# Editing a minibinder against a putative ribonucleotide reductase

The target was a putative ribonucleotide reductase from Carnobacteriaceae.

Target sequence: MANKINIIYISLNGNTKYFVECLSEYIEATKDIVVELLNIKDLKGETFPVDEPFVSFLPTYLNGGNGIHTGDKEVLTTRLGDFIVSNANFKFCYGIVGSGNRNFNNQFCLSAKQYAERFGFPLIDVFELRGTQSDVERIANLIINHHEEFLNEL

Starting binder sequence: QNPNFDPDQFFGVLLQLAEDLTPGQIKELKDKYNKFKAEKGTQPISPEEIFDIWVKFVREKGAMSLSDEDLQEVFEDVKDYFDNQ

Modelled complex:
């Protein structure tokens, strides 16, 4: 089966970057799988065709997401959605993992849920802030399973 | 100046970036912002003024996780979003 996992994510304050780096280290240390990481922020808005299965990670920033306002429009991270639309890359994305802060209540991971609805792929899982080791181990298994399921359905 | 600029929403986006603050520190930062709003009265509040309050507070609490370069990029991205409303 596949021995490579592509993670395409966006990270601003470093929490998502920290998580996917821990996730990559765990997967590579415990499985015979190579992990490739791409932070969309580093592309400065450029896009290219991926042509391989990938999973995305999206932190939650909304225009009124301070727990006082009920804004539901994604801010700061829309470049990930633009990349997924570009070059029909959505055809290779098998899911999204959301992150956020539970102090924002109904807004927790709302942008990742919006992506799942928009592109028709599942919200695989969620975690808070920069995550825990338990989150890393749980999400690693889910990603591997979704990746294999995606490959079997091609 | 964007006449549709909502300083409360701009501040709210910055709060989401300061995830290392404790709940008490978040309350304190909100109080500082609200005092600033009261001092401004009906005068317009600029994105730069809100950003300065936020940066100073997060740095004072030792909770700044962004480099100065990344911080400036984030400020420009947030400002551009609200400038295009």
């Amino acid at each position: 089966m596949a021995n490579k996992i592509n993670i395409i994510y966006i990270s601003l304050n470093g929490n998502t970057k920290y998580f996917v780096e821990c996730l990559s280290e765990y997967i590579e240390a415990t499985k015979d799988i190579v992990v490739e990481l791409l932070n969309i922020k580093d592309l400065k808005g450029e896009t290219f065709p991926v042509d391989e299965p990938f999973v995305s990670f999206l932190p939650t920033y909304l225009n009124g997401g301070n727990g006082i306002h009920t804004g539901d429009k994604e801010v700061l991270t829309t470049r990930l959605g633009d990349f997924i639309v570009s070059n029909a890359n959505f055809k290779f994305c098998y899911g999204i993992v959301g992150s956020g802060n539970r102090n924002f209540n109904n807004q927790f991971c709302l942008s990742a849920k919006q992506y799942a609805e928009r592109f028709g792929f599942p919200l695989i899982d969620v975690f808070e802030l920069r995550g825990t080791q338990s989150d890393v181990e749980r999400i690693a298994n889910l990603i591997i399973n979704h990746h294999e399921e995606f490959l079997n359905e091609l | 100046q964007n006449p549709n600029f909502d300083p409360d929403q701009f501040f709210g986006v910055l709060l989401q970036l300061a995830e290392d603050l404790t709940p008490g520190q978040i309350k304190e930062l909100k109080d500082k912002y609200n005092k600033f709003k009261a001092e401004k009265g009906t005068q317009p509040i600029s994105p730069e003024e809100i950003f300065d309050i936020w940066v100073k507070f997060v740095r004072e609490k030792g909770a700044m996780s962004l480099s100065d370069e990344d911080l400036q990029e984030v400020f420009e991205d947030v400002k551009d979003y609200f400038d295009n409303q």

All structures and binding changes described here were predicted by a computational model, not measured.

1. Modelling placed the binder edit L66M about level with the starting design, which remained the current lead. In this loop position, methionine rested against target N13 just as leucine had. Binder E73 lost its salt bridges to target K41 and K44, with no evident net cost.

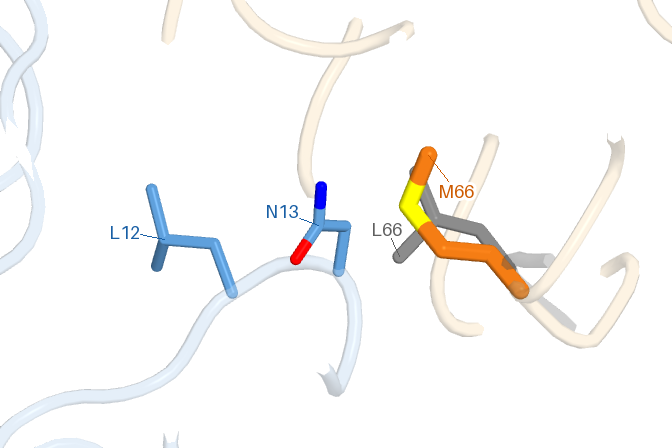
Close-up of L66M with target L12 and N13, showing the old side chain in gray, the new one in orange and target residues in blue. Each close-up shows one of several predicted models, with close polar atoms joined by dashes; a bond that most other predictions lack is treated as absent in the text.

2. The D77N variant was expected to bind less tightly than the current lead. Binder D77, in helix 4, had formed a salt bridge with target R79. Asparagine keeps the shape of aspartate but lacks its charge, a plausible reason for the decline, although the variant could not be placed reliably on the target.

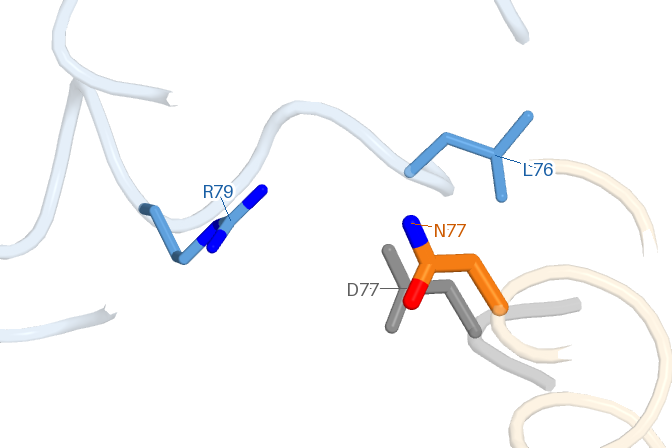
Close-up of D77N with target L76 and R79.

3. Predicted affinity after G12K, Q16H and Y81H stood below that of the current lead. In binder helix 1, G12 had grazed target G65 and N66, while Q16 had lain against target Y61, G65 and F104 and hydrogen-bonded to the backbone of target L62. Binder Y81, in helix 4, had contacted target V75. Histidine may have been unable to reproduce the glutamine's hydrogen bond, but the new contacts were uncertain and no edit was isolated.

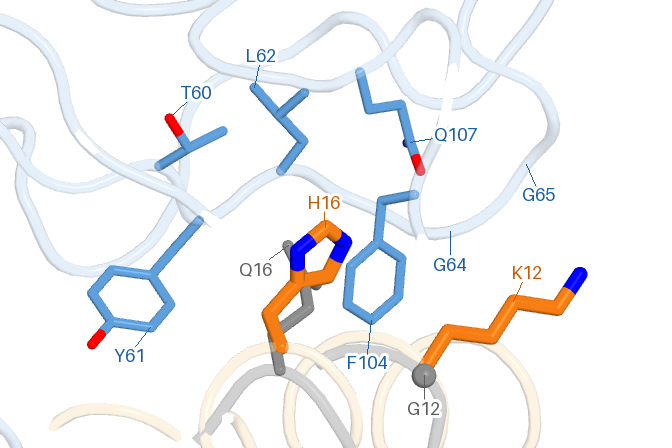
Close-up of Q16H and G12K with target Y61, L62, G65 and F104.

4. The I26M variant's predicted grip on the target was far tighter than before, and it became the current lead. In binder helix 2, isoleucine had made no consistent target contact, and methionine only brushed target N101. Elsewhere, binder E19 gained a backbone hydrogen bond to target N101, and binder D77 switched its salt bridge from target R79 to K41. Binder L66 loosened from target N13, and binder E73 lost its bridge to target K44. The flexible methionine may have helped the E19 loop settle, but its own contact hardly explained so large a gain.

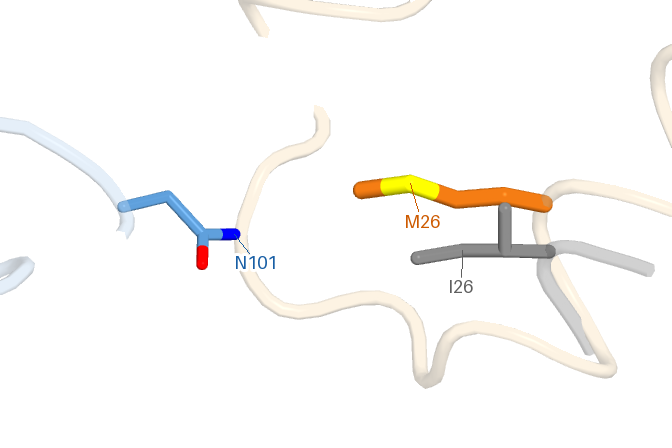
Close-up of I26M with target N101.

5. Together, L17I, E19T and D20T seemed to hurt predicted binding badly. Binder L17, in helix 1, had nestled against target L12, Y61 and L76, with a backbone hydrogen bond to target N13. In the following loop, binder E19 had hydrogen-bonded to target N13, N15 and N101 and touched L129, while binder D20 had skimmed target N15 and L129. Threonine probably lacked glutamate's reach, but the variant had no dependable placement, and any of the edits could have contributed.

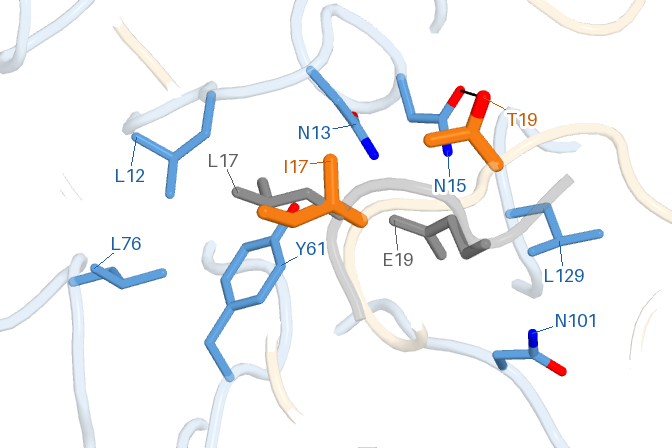
Close-up of E19T and L17I with target L12, N13, N15, Y61 and N101.

6. Modelling of L66M, now alongside I26M, placed it far below the current lead. Methionine made fuller contact with target N13 than leucine had, and the binder shifted. Binder S65 gained a hydrogen bond to the target N13 backbone, and binder E73 regained its salt bridge to target K44. These added contacts did not explain the drop, and an edit that had been neutral in one background proved costly in another.

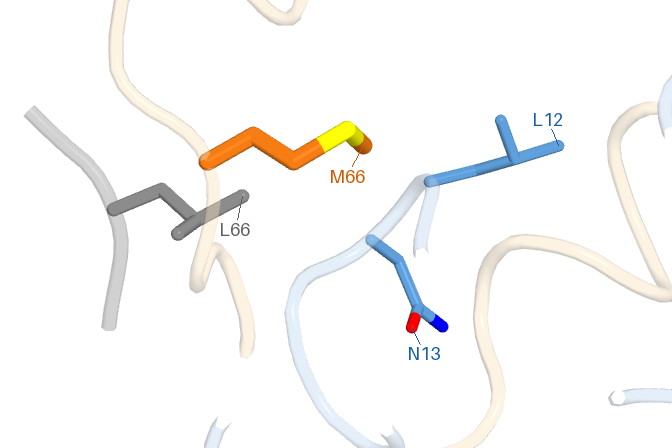
Close-up of L66M with target L12 and N13.

7. The variant with L15D, M64E and Y81A was expected to bind far less tightly than the current lead. Binder L15, in helix 1, had lightly touched target N66, binder loop residue M64 had leaned on target N13, and binder Y81 had covered target V75 and L76. The new arrangement was uncertain. Removing an aromatic ring from that nonpolar patch may have hurt, as may replacing hydrophobic side chains with acids.

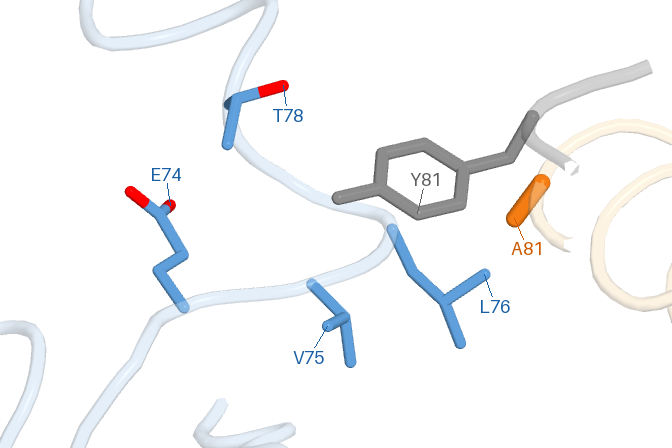
Close-up of Y81A with target E74, V75, L76 and T78.

8. Computed affinity after E19F, V78S and Y81F stood far below that of the current lead. Phenylalanine could not supply the side-chain hydrogen bonds from binder E19 to target N13 and N15. In helix 4, V78S made a marginal neighbor of target L76 polar, and Y81F removed the hydroxyl from the ring beside target V75 and L76. Losing the glutamate was a likely contributor, though the edits came together and yielded no trustworthy structure of the complex.

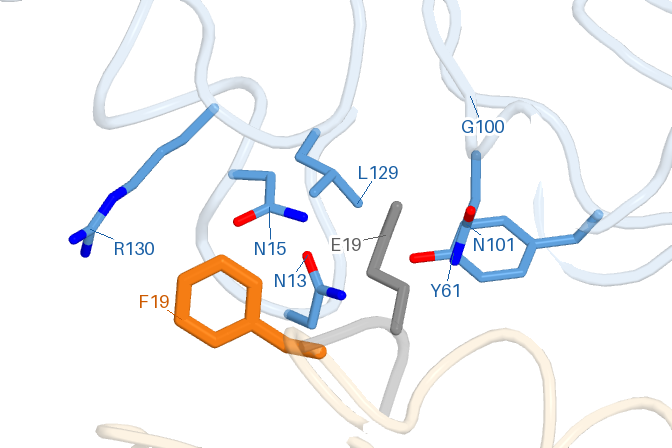
Close-up of E19F with target N13, N15, N101 and L129.

9. The P23V variant's modelled grip was looser than that of the current lead. Proline, in binder helix 2, had only just reached target N103. Valine sat more fully against it, and binder L66 regained closer contact with target N13. The contacts did not account for the decline, though proline's rigidity may have helped shape this part of the binder.

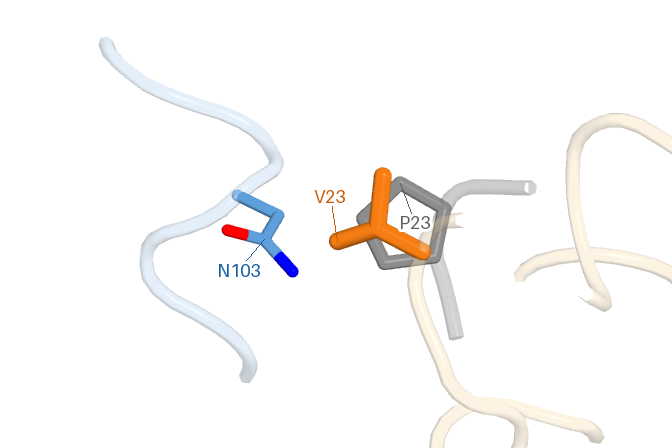
Close-up of P23V with target N103.

10. Together, S65T, L66M and V78L seemed to help predicted binding, and they joined I26M in the current lead. In the binder loop, T65 hydrogen-bonded to the target N13 backbone, where serine had lacked a stable contact, and residue 66 moved from the edge of target N13 onto L12. In helix 4, the larger L78 met target L76 more fully than valine had. The binder shifted, bringing its Q9, V13 and E19 against target G64, V75 and N101, respectively. Binder L17 and Y81 left target L76, and binder D77 lost its bridge to target K41. Since L66M alone had hurt the same background, its effect apparently depended on its companions, and no single edit could be credited.

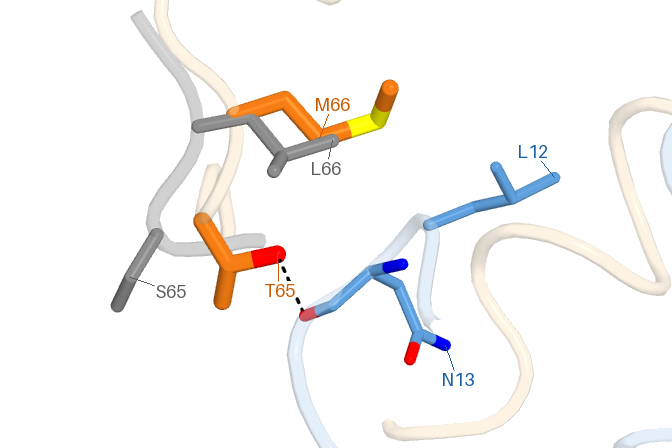
Close-up of L66M and S65T with target L12 and N13, the old binder superimposed on the new pose.

11. Modelling placed D20E below the current lead. Binder D20 had by now formed a hydrogen bond to target N15, which the longer glutamate traded for a salt bridge with target R130. Binder L17 regained target L76, but binder E19 lost its backbone hydrogen bond and packing with target N101. The new charge pair apparently did not repay the disruption of this polar network.

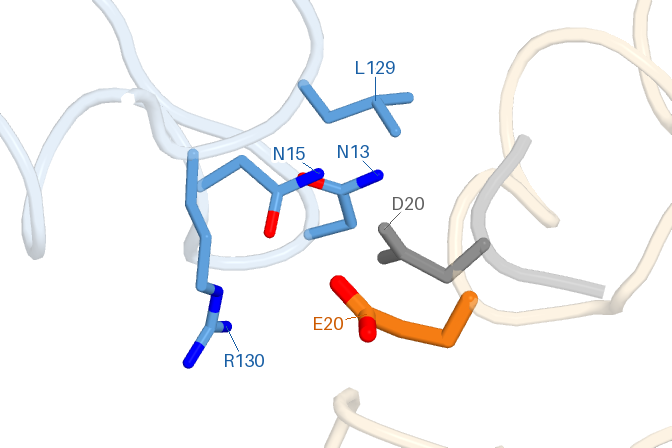
Close-up of D20E with target N13, N15, L129 and R130.

12. The variant with Q9F, L15V and V74S was expected to bind far less tightly than the current lead. In binder helix 1, F9 kept the contact with target G64, and residue 15 stayed at the fringe of target F104. In helix 4, V74 had pressed against target L76, whereas serine only grazed target L12, K41 and L76. Binder E73 gained packing with target K41 and a salt bridge to R79, while binder E19 lost packing with target N101. Weaker hydrophobic contact at position 74 was a plausible cause, though it was not tested alone.

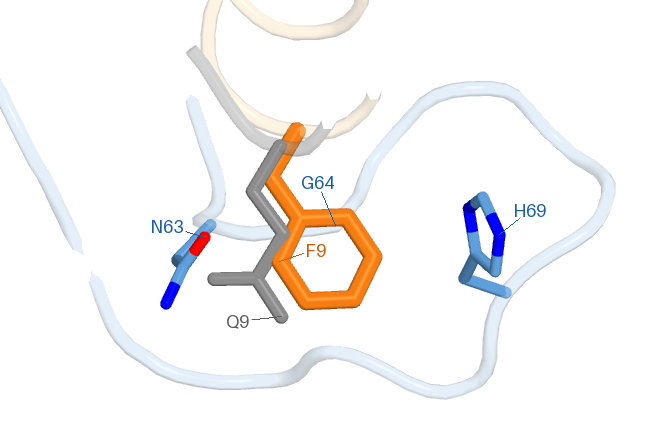
Close-up of Q9F with target N63, G64 and H69.

13. Predicted affinity after D20F stood below that of the current lead. The ring lay against target N13, but the aspartate's hydrogen bond to target N15 disappeared, as did the backbone hydrogen bond from binder E19 to target N101. D20E had lost the same bonds, suggesting that this loop needed aspartate's short reach as well as its polarity.

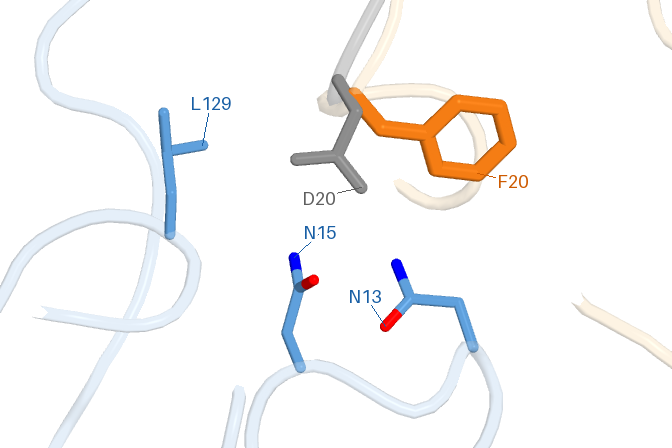
Close-up of D20F with target N13, N15 and L129.

14. With Q9D, L15I and A38K, the computed grip was about the same as before, and the current lead was kept. Binder D9 only skimmed target N63 and G64, where glutamine had rested on G64, while binder I15 met target F104 more closely than leucine had. Position 38, in binder helix 2, had no lasting target contact in either form. These positions may have been tolerant, or their effects may have cancelled.

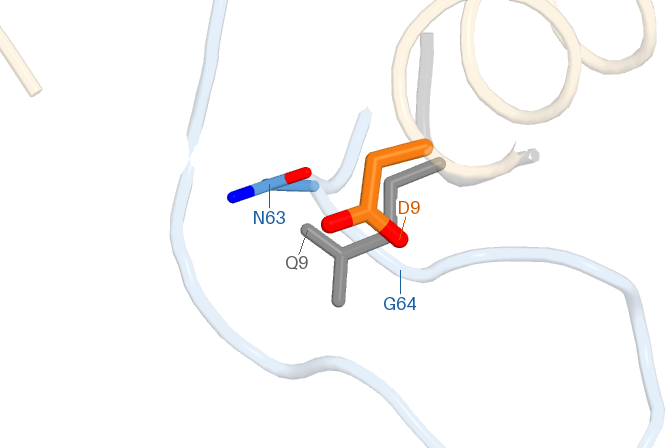
Close-up of Q9D with target N63 and G64.

15. L17T seemed to hurt predicted binding severely. Threonine kept the backbone hydrogen bond to target N13 and the contact with Y61, but no longer reached L12. Binder E19 also lost its hold on target N101, and binder D20 its hydrogen bond to target N15. Leucine therefore probably both filled a hydrophobic site and positioned the neighboring loop.

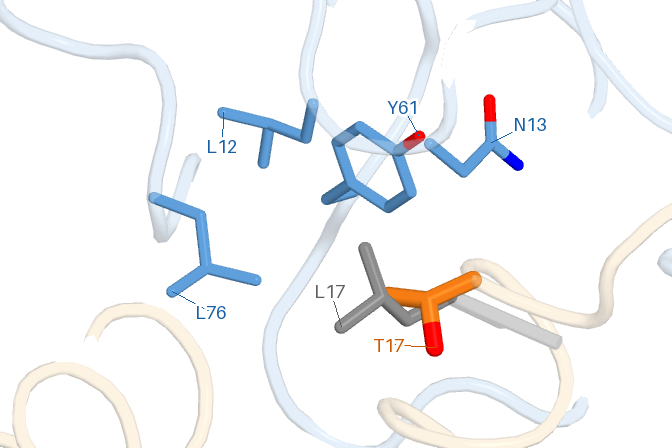
Close-up of L17T with target L12, N13, Y61 and L76.

16. Modelling of V13L, L15Y and Q16M, all in helix 1, placed the variant far below the current lead. Binder residue 13 kept target V75 but lost N63 and L76, while binder Y15 settled against target I68 and F104. Binder M16 contacted target Y61, L62 and F104 without glutamine's hydrogen bond to the L62 backbone. Binder E19, V74 and Y81 also lost packing with target N101, L76 and N63, respectively. The added bulk may have disturbed a close fit, though the edits' separate effects were unknown.

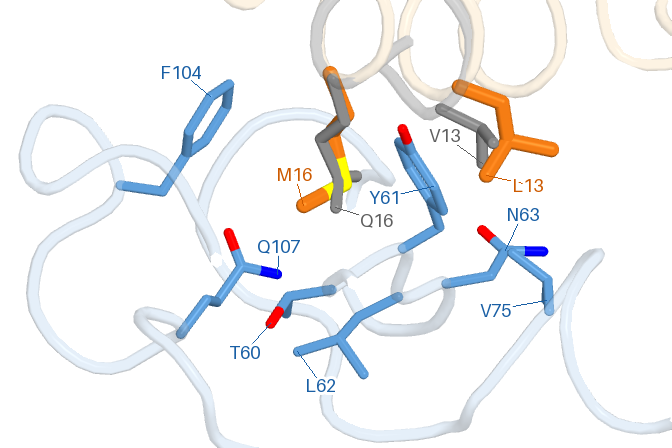
Close-up of Q16M and V13L with target Y61, L62, N63, V75 and F104.

The best design overall came from trial 10. It carried I26M, S65T, L66M and V78L, had a confidently modelled interface, and was predicted to bind far better than the start.

Final binder sequence: QNPNFDPDQFFGVLLQLAEDLTPGQMKELKDKYNKFKAEKGTQPISPEEIFDIWVKFVREKGAMTMSDEDLQEVFEDLKDYFDNQ

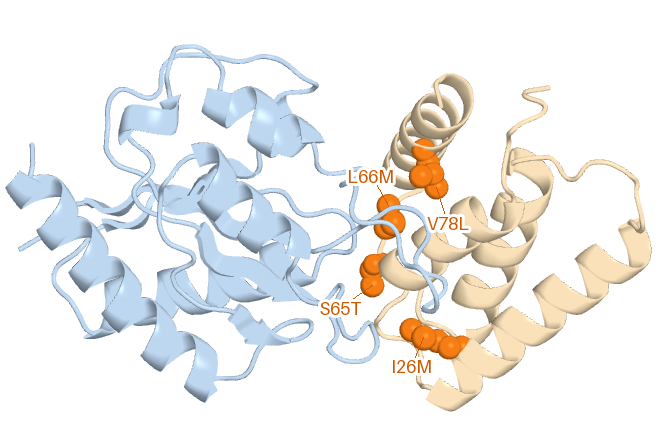
The whole final complex, with the target in pale blue, the binder in pale orange and side chains that differ from the start as orange spheres.

Against this target, the predictions favored hydrophobic contacts bordered by well-placed polar groups. Binder L17 supplied a large aliphatic side chain for target L12 and Y61, while binder V13, V74, L78 and the aromatic Y81 covered the patch at target V75 and L76. The amide of binder Q16 bonded to the target L62 backbone, and binder E19 and the short D20 formed a network with target N15 and N101. Acidic side chains suited helix 4, where binder D70 and E73 paired with target K41, and binder D77 with target R79. Methionine was favored at binder position 26, but at 66 only in company with T65 and L78.

The predictions argued against a small polar residue at binder position 17, a longer or aromatic one at 20, valine in place of P23, and neutralizing D77. Replacing binder V13, Q16, E19, V74 or Y81 also looked risky, although that evidence came only from combined edits.